# Tuning a minibinder against a PaaI family thioesterase

Target, a PaaI family thioesterase from Mycoplasmatota, or possibly one domain of it: MKVVKKQKVSKMCLICGVENERGLKANFYEMENGQLVALFNSPNEFQSYPDRMHGGMISAILDETIGRTIWIHEPNCWGVTIDLQIKYRNPVPVNEPLLAIAEMTESKSRIFKGSGIIAKKDGTILAEGKGIFYKIKLNQIEAEGNEGEAVFYVPDDVKEIAIEHIIFKKS

Starting minibinder, 73 residues: GRRDEITSEQPYAAARRLGPNLYRATVRRVAYDRNGRIVEKRTLRFDFTSDTDEYDEVARLALREADRLEAER

Backbone model:
């Protein structure tokens, strides 16, 4: 499936921050089907038991990925988490390339809702999330003052991501 | 020093619009060790022009301009 746009990242976010030495540094891609895909590979530092990620880190990945779906629809709007529900289906391995896949399920004037999963490349679903977020719109003047140094474009050559075989939607 | 501590390097850019077709770039290059720790950070700031106002394209042009400016040194 084709990548439409790579999303910007912050400086210090735990999940996407390019300068956060203790962060995951996940990359986020808007897909042609309207979904958002995060690509990540967790080091051991985020484990709970050996070889598996901490449940809190799993929730943080899903929180970030689901919340970022607002940028597909309203690029000058940020999400602040109100509620997040996580279902842990299978252990999420460390040291393995993984996907998080999310979509917005509802959007109102002040809130939006979304759902997401973490999956292996073979389509095995490892975790599921549902979130409710408050919309915060950036003042353009304030955003321009911080935009030059607050969010960054990190280039890569990723043009396609195989997700067609990963069953995400519930009817 | 032991430069073999560096396992990866990542360039990234932000661009601030100053006016029509005029931008101020901040380009950074960050080198990481195997644990994701920053061992070197370099910053280049410059003004440049762009025919597009699509942020991702403007940022990509800023990265190319930074490469050009560094190659001239």
């Amino acid at each position: 499936m084709k990548v439409v746009k790579k999303q910007k990242v912050s400086k210090m976010c735990l999940i996407c921050g390019v300068e956060n030495e203790r962060g995951l540094k996940a990359n986020f891609y808007e897909m042609e089907n309207g979904q958002l895909v995060a690509l990540f590979n967790s080091p051991n530092e985020f484990q709970s038991y050996p070889d598996r990620m901490h449940g809190g880190m799993i929730s943080a990945i899903l929180d970030e990925t689901i919340g970022r779906t607002i940028w597909i629809h309203e690029p000058n709007c940020w999400g602040v988490t109100i509620d997040l529900q996580i279902k842990y289906r299978n252990p999420v391995p460390v040291n393995e390339p993984l996907l998080a896949i999310a979509e917005m399920t509802e959007s109102k004037s002040r809130i939006f809702k979304g759902s997401g999963i973490i999956a292996k490349k073979d389509g095995t679903i490892l975790a599921e999330g549902k979130g409710i977020f408050y919309k915060i719109k950036l003042n353009q003047i304030e955003a321009e003052g911080n935009e030059g140094e607050a969010v960054f474009y990190v280039p890569d050559d990723v043009k396609e991501i195989a997700i067609e075989h990963i069953i995400f939607k519930k009817s | 020093g032991r430069r073999d501590e560096i396992t990866s390097e990542q360039p990234y850019a932000a661009a601030r619009r100053l006016g029509p077709n005029l931008y101020r770039a901040t380009v950074r290059r960050v080198a990481y060790d195997r644990n994701g720790r920053i061992v070197e950070k370099r910053t280049l700031r410059f003004d440049f022009t762009s025919d597009t106002d699509e942020y991702d394209e403007v940022a990509r042009l800023a990265l190319r301009e930074a490469d050009r400016l560094e190659a001239e040194r």

The binder presents three strands, a loop and a helix to the target. Its first strand pairs with the target's Tyr153, in a strand spanning Val151 to Tyr153, and nearby target loops supply Lys8, Val18, Glu19, Glu21 and Glu149. All structures and binding outcomes here come from computation, not experiment.

Each variant is compared with the current lead, initially the starting sequence. Mutated residues belong to the binder, and their contact partners to the target.

## 1. Positions 28, 32 and 41

Arg28 and Lys41, on the second and third strands, form salt bridges with Glu19, while Tyr32 hydrogen-bonds to the Val18 backbone. What follows from Arg28 to Asp, Tyr32 to Ala and Lys41 to Glu?

Prediction: The modelled interface deteriorates sharply, leaving no reliable pose. Two acids facing Glu19 probably turn attraction into repulsion.

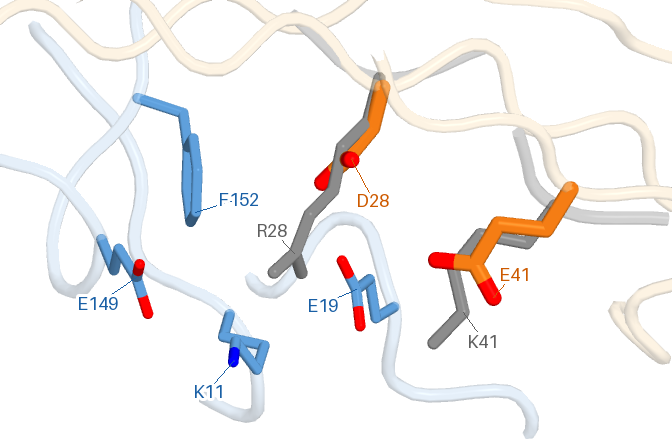
Arg28 to Asp and Lys41 to Glu, overlaid on the earlier pose, with old side chains gray, new ones orange and target Lys11, Glu19, Glu149 and Phe152 blue. Only one of the repeated predictions is pictured each time, with dashes for its possible hydrogen bonds; the text counts only contacts that most of the models share.

## 2. Positions 13, 26 and 60

Ala13 pairs backbones with Tyr153, Thr26 grazes Glu149, and helix residue Arg60 hydrogen-bonds to and lies against Tyr153. How do Ala13 to Arg, Thr26 to Val and Arg60 to Ile fare?

Prediction: Predicted affinity decreases steeply, and the binder's placement becomes uncertain. A long, charged side chain may disturb the strand pairing, though no mutation is isolated.

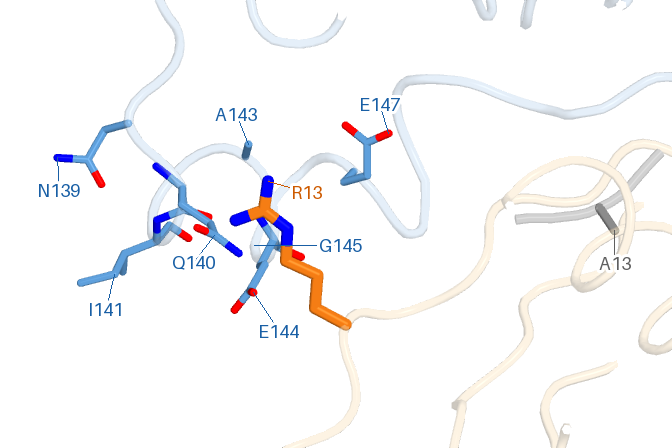
Ala13 to Arg, overlaid on the earlier pose, with target Gln140, Glu144 and Glu147.

## 3. Positions 38, 55 and 60

Loop residue Ile38 touches Glu19 and Glu21, helix residue Tyr55 rests on Lys8, and Arg60 engages Tyr153. What comes of Ile38 to Pro, Tyr55 to Leu and Arg60 to Gln?

Prediction: The variant performs about equally in silico and is not kept. In a shifted pose, Pro38 touches Glu21, Leu55 skims Glu142 and Gln60 contacts Tyr153. A new salt bridge from binder Asp56 to target Lys5 may offset several lost polar contacts.

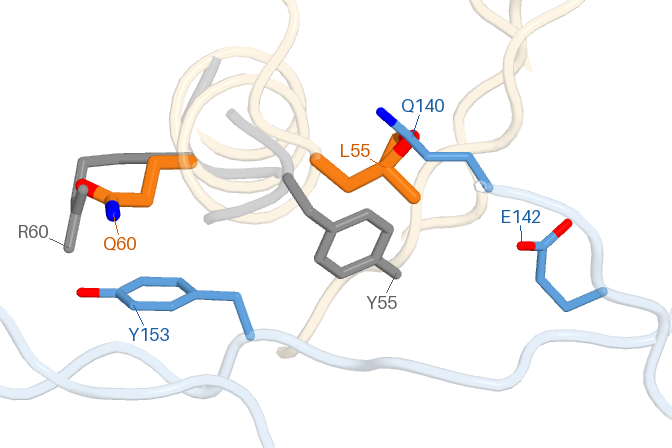
Tyr55 to Leu and Arg60 to Gln, with the old binder overlaid on the new pose, near target Gln140, Glu142 and Tyr153.

## 4. Positions 14 and 15

On the first strand, Ala14 sits against Gly148 and Phe152, while Ala15 has no consistent partner. What do Ala14 to Gly and Ala15 to Trp do?

Prediction: The modelled interface improves greatly, making this the current lead. Gly14 makes only faint contact, but Trp15 meets Lys8 and Tyr153, plausibly because its broad ring covers surface alanine cannot reach. Binder Leu63 also gains Tyr153, which Asp56 and Arg60 release.

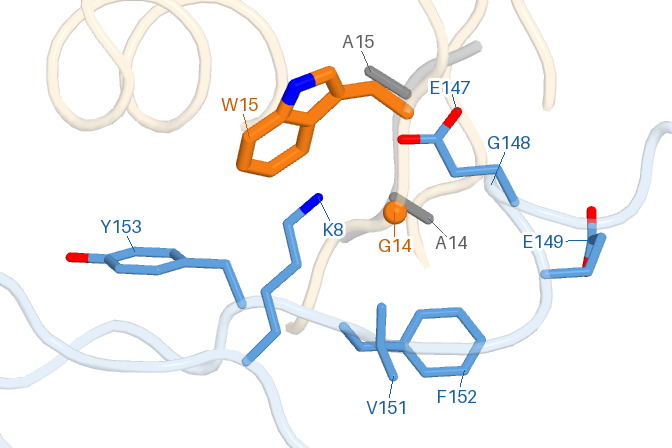
Ala14 to Gly and Ala15 to Trp, with target Lys8, Gly148, Phe152 and Tyr153.

## 5. Positions 13 and 45

Ala13 pairs with Tyr153, and third-strand Arg45 forms a salt bridge with Glu149. How does Ala13 to Glu with Arg45 to Asn compare?

Prediction: It underperforms badly in silico, with no dependable pose. Asparagine cannot supply the salt bridge, and glutamate may suit the pairing site poorly.

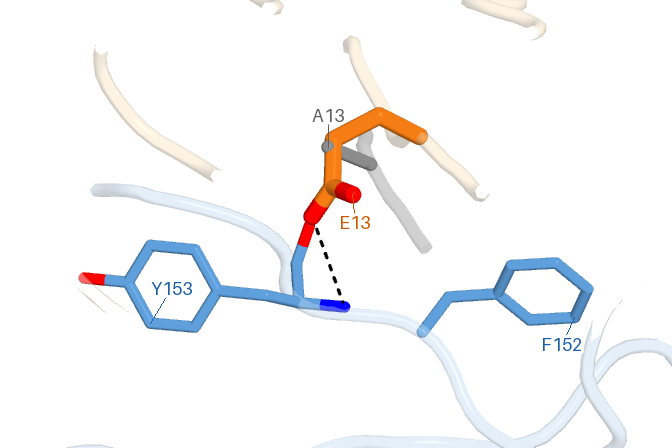
Ala13 to Glu, beside target Phe152 and Tyr153.

## 6. Positions 13, 38 and 45

Ala13 and Arg45 hold those same partners, and Ile38 lies by Glu19 and Glu21. What about Ala13 to Gln, Ile38 to Val and Arg45 to Gln?

Prediction: A large decrease in predicted affinity comes with an unresolved pose. Glutamine is neutral, so added charge at position 13 cannot be the sole explanation for these losses.

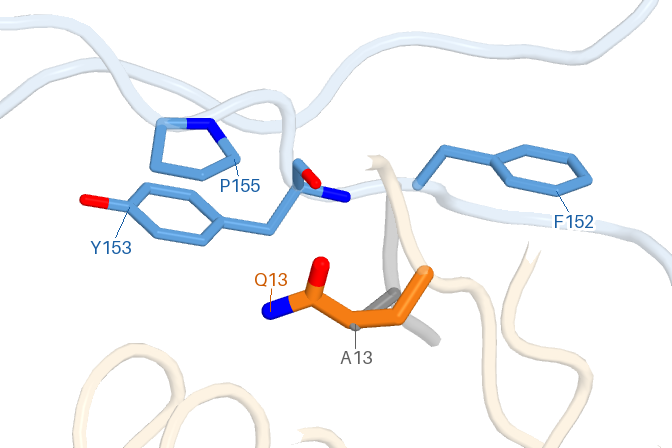
Ala13 to Gln, beside target Phe152, Tyr153 and Pro155.

## 7. Positions 10, 28 and 45

Gln10 touches Val154, Arg28 contacts Phe152 and bridges to Glu19, and Arg45 bridges to Glu149. What results from Gln10 to Lys, Arg28 to Pro and Arg45 to Asn?

Prediction: The modelled interface deteriorates severely. The binder shifts, Lys10 and Pro28 only brush Val154 and Glu19 respectively, and Asn45 has no lasting partner. Losing both salt bridges is a likely cause, and proline also suits strands poorly.

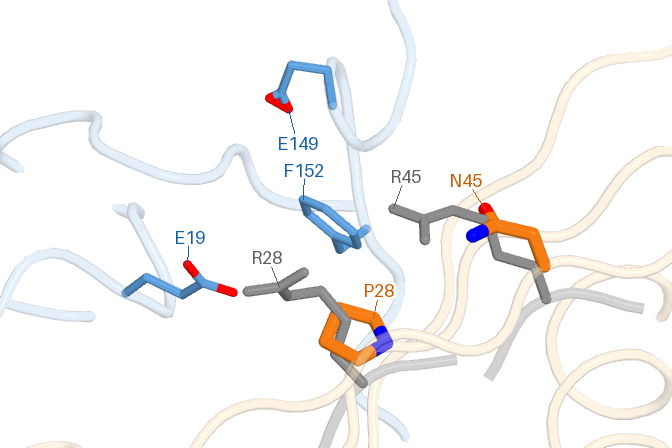
Arg28 to Pro and Arg45 to Asn, with target Glu19, Glu149 and Phe152.

## 8. Positions 11, 59 and 60

Pro11 grazes Val154 and Pro155, Ala59 rests on Tyr153, and Arg60 now lacks a regular partner. What happens with Pro11 to Ala, Ala59 to Gly and Arg60 to Glu?

Prediction: Predicted affinity increases, and the variant becomes the current lead. Glu60 lies against Tyr153 and hydrogen-bonds to it, while Ala11 and Gly59 contribute little contact. Binder Trp15 trades Lys8 for backbone pairing with Gly148, and binder Arg16 reaches Asn146. Both the tyrosine bond and the extended pairing may help.

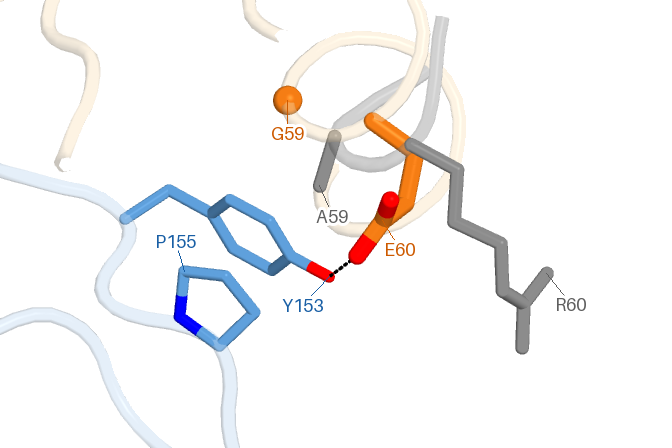
Arg60 to Glu and Ala59 to Gly, near target Tyr153 and Pro155.

## 9. Positions 12 and 36

First-strand Tyr12 nestles among Val18, Glu19, Phe152 and Val154, hydrogen-bonding to Glu19; loop residue Gly36 has no steady partner. How do Tyr12 to Leu and Gly36 to Asn fare?

Prediction: The variant underperforms in silico. Leu12 retains only Val18 and Phe152, Asn36 skims Leu24 and Lys25, and the pairing with Gly148 disappears. Leucine probably lacks the reach and hydroxyl this partly polar patch favors.

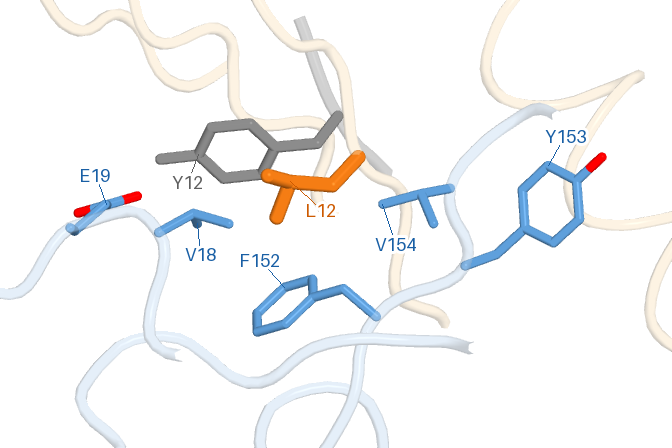
Tyr12 to Leu, among target Val18, Glu19, Phe152 and Val154.

## 10. Positions 32, 55 and 56

Tyr32 now just brushes Val18. Tyr55 contacts Lys8 and Tyr153 and hydrogen-bonds to the Phe152 and Tyr153 backbone, while Asp56 touches Tyr153. What follows from Tyr32 to Arg, Tyr55 to Phe and Asp56 to Asn?

Prediction: The modelled interface improves, and all three mutations enter the current lead. Arg32 hydrogen-bonds to the Val18 backbone and lies along Lys25 despite their like charges. Phe55 contacts Lys8, Phe152 and Tyr153, and Asn56 adds a bond to the Lys6 backbone. These new bonds may outweigh the lost hydroxyl.

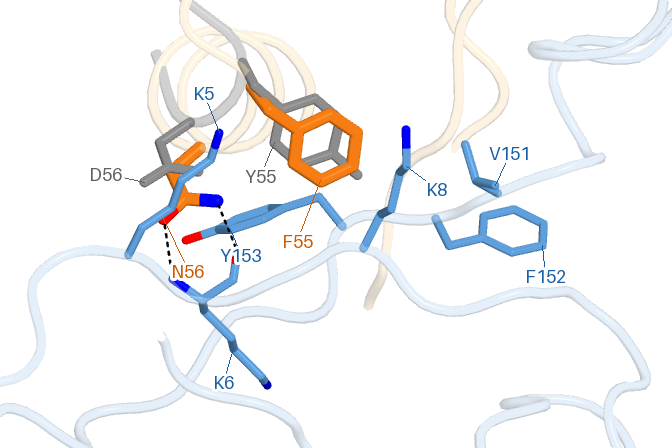
Tyr55 to Phe and Asp56 to Asn, with target Lys6, Lys8, Phe152 and Tyr153.

## 11. Positions 17, 55 and 63

Arg17 makes backbone hydrogen bonds with Gln140 and Glu144, Phe55 meets Lys8, Phe152 and Tyr153, and Leu63 covers Tyr153 and Pro155. What do Arg17 to Ser, Phe55 to Val and Leu63 to Phe do?

Prediction: Predicted affinity decreases markedly. Ser17 disengages and Val55 touches only Lys5, although Phe63 keeps leucine's partners. The bonds to Gly148 and Lys6 also vanish. Valine is probably too short to replace the ring.

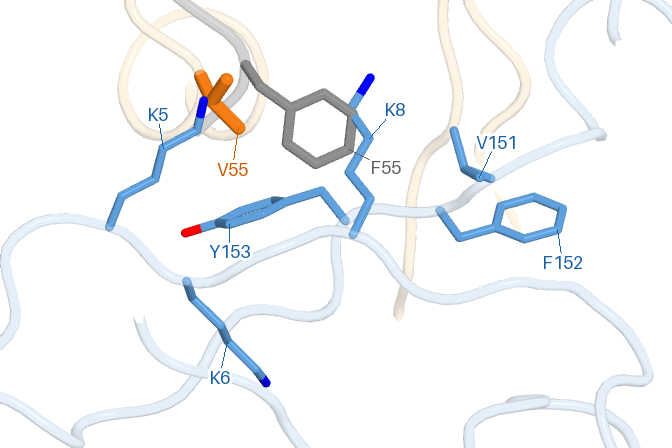
Phe55 to Val, with target Lys5, Lys8, Phe152 and Tyr153.

## 12. Positions 13 and 60

Ala13 pairs with the Tyr153 backbone, and Glu60 hydrogen-bonds to the same residue. How does Ala13 to Leu with Glu60 to Asp compare?

Prediction: In silico, it underperforms the current lead. Both bonds survive, and Leu13 adds packing against Tyr153 and Pro155, so local contacts do not explain the decline. Binder Arg17 does lose Gln140 and Glu144, which may matter.

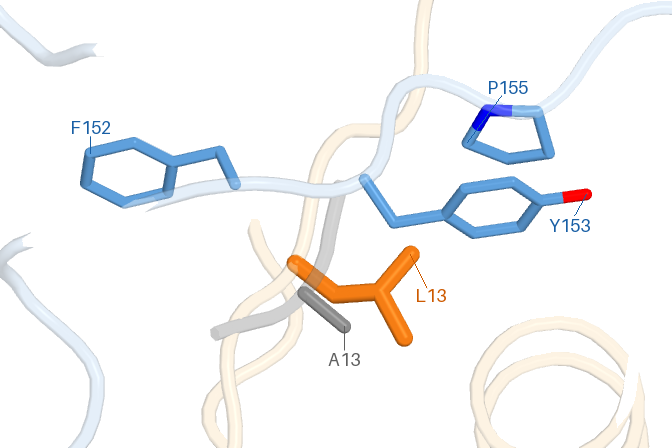
Ala13 to Leu, beside target Phe152, Tyr153 and Pro155.

## 13. Positions 12, 56 and 60

Tyr12 spans Val18, Glu19, Phe152 and Val154, Asn56 bonds to the Lys6 backbone, and Glu60 to Tyr153. What comes of Tyr12 to Lys, Asn56 to Asp and Glu60 to Ser?

Prediction: The modelled interface deteriorates considerably. The pose moves, with Lys12 bridging to Glu19 and Asp56 to Lys5, but the contact from position 12 to Val18 is gone and Ser60 hardly reaches Tyr153. New charge pairs apparently cannot replace the lost packing and hydrogen bonds.

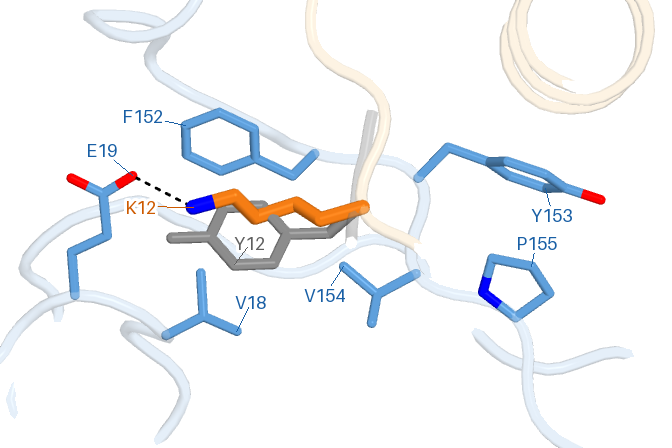
Tyr12 to Lys, among target Val18, Glu19, Phe152 and Val154.

## 14. Positions 13 and 60

Ala13 and Glu60 both hold Tyr153. What results from Ala13 to Glu and Glu60 to Met?

Prediction: Predicted affinity decreases drastically, and no credible pose emerges. Methionine is a poor hydrogen-bond partner, and a long polar residue at 13 again accompanies loss of the pose, this time with binder Arg45 intact.

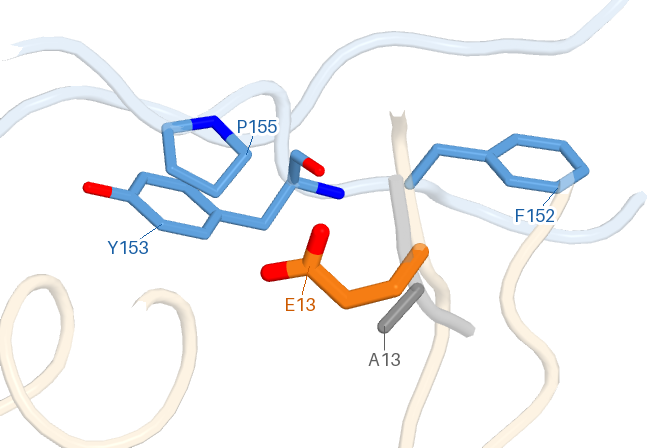
Ala13 to Glu, near target Phe152, Tyr153 and Pro155.

## 15. Positions 16, 32 and 55

Arg16 rests on Asn146, Arg32 engages Val18 and Lys25, and Phe55 meets Lys8, Phe152 and Tyr153. How do Arg16 to Gln, Arg32 to Tyr and Phe55 to Tyr fare?

Prediction: This combination underperforms in silico. Tyr55 regains its bonds to the target backbone, but Gln16 only skims the loop around Glu147, Tyr32 disengages, and binder Arg17 loses its partners. The two replaced arginines probably offer useful reach.

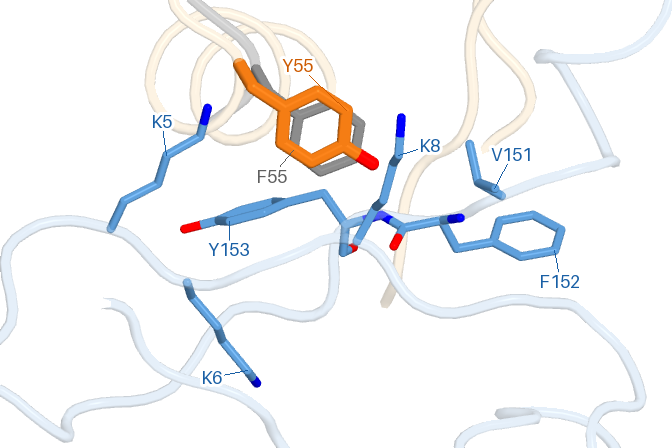
Phe55 to Tyr, with target Lys8, Phe152 and Tyr153.

## What this target wants

The best design is variant 10, which also carries the mutations of variants 4 and 8. It far outperforms the start in silico, with a confidently modelled interface.

Final sequence: GRRDEITSEQAYAGWRRLGPNLYRATVRRVARDRNGRIVEKRTLRFDFTSDTDEFNEVGELALREADRLEAER

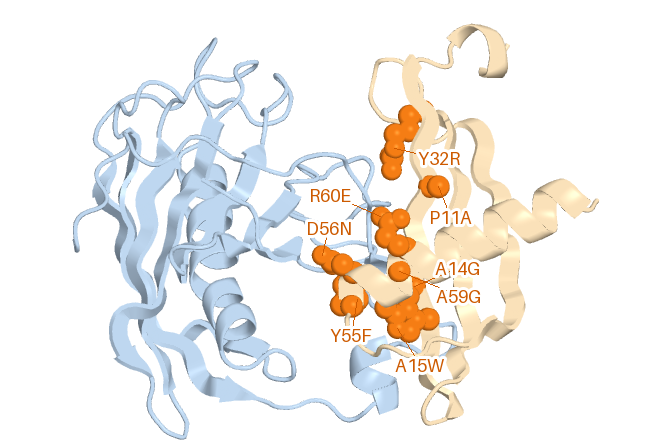
The final complex, target pale blue and binder pale orange, with side chains that differ from the start as orange spheres.

The predictions favor a binder that pairs its first strand with target Tyr153 and Gly148, then surrounds that tyrosine with Trp15, Phe55, Asn56, Glu60 and Leu63. They favor a small alanine at 13, and tyrosine at 12 to combine nonpolar packing with a bond to target Glu19.

Positive side chains at binder positions 28, 41 and 45 suit the target's acidic Glu19, Glu147 and Glu149. Arginines at 16, 17 and 32 secure the edges of the modelled site.

The predictions disfavor long polar residues at 13, loss of the ring at 12, valine at 55, and removal or reversal of the charges at 28, 41 and 45. Because every variant combines mutations, each single-position preference remains an inference.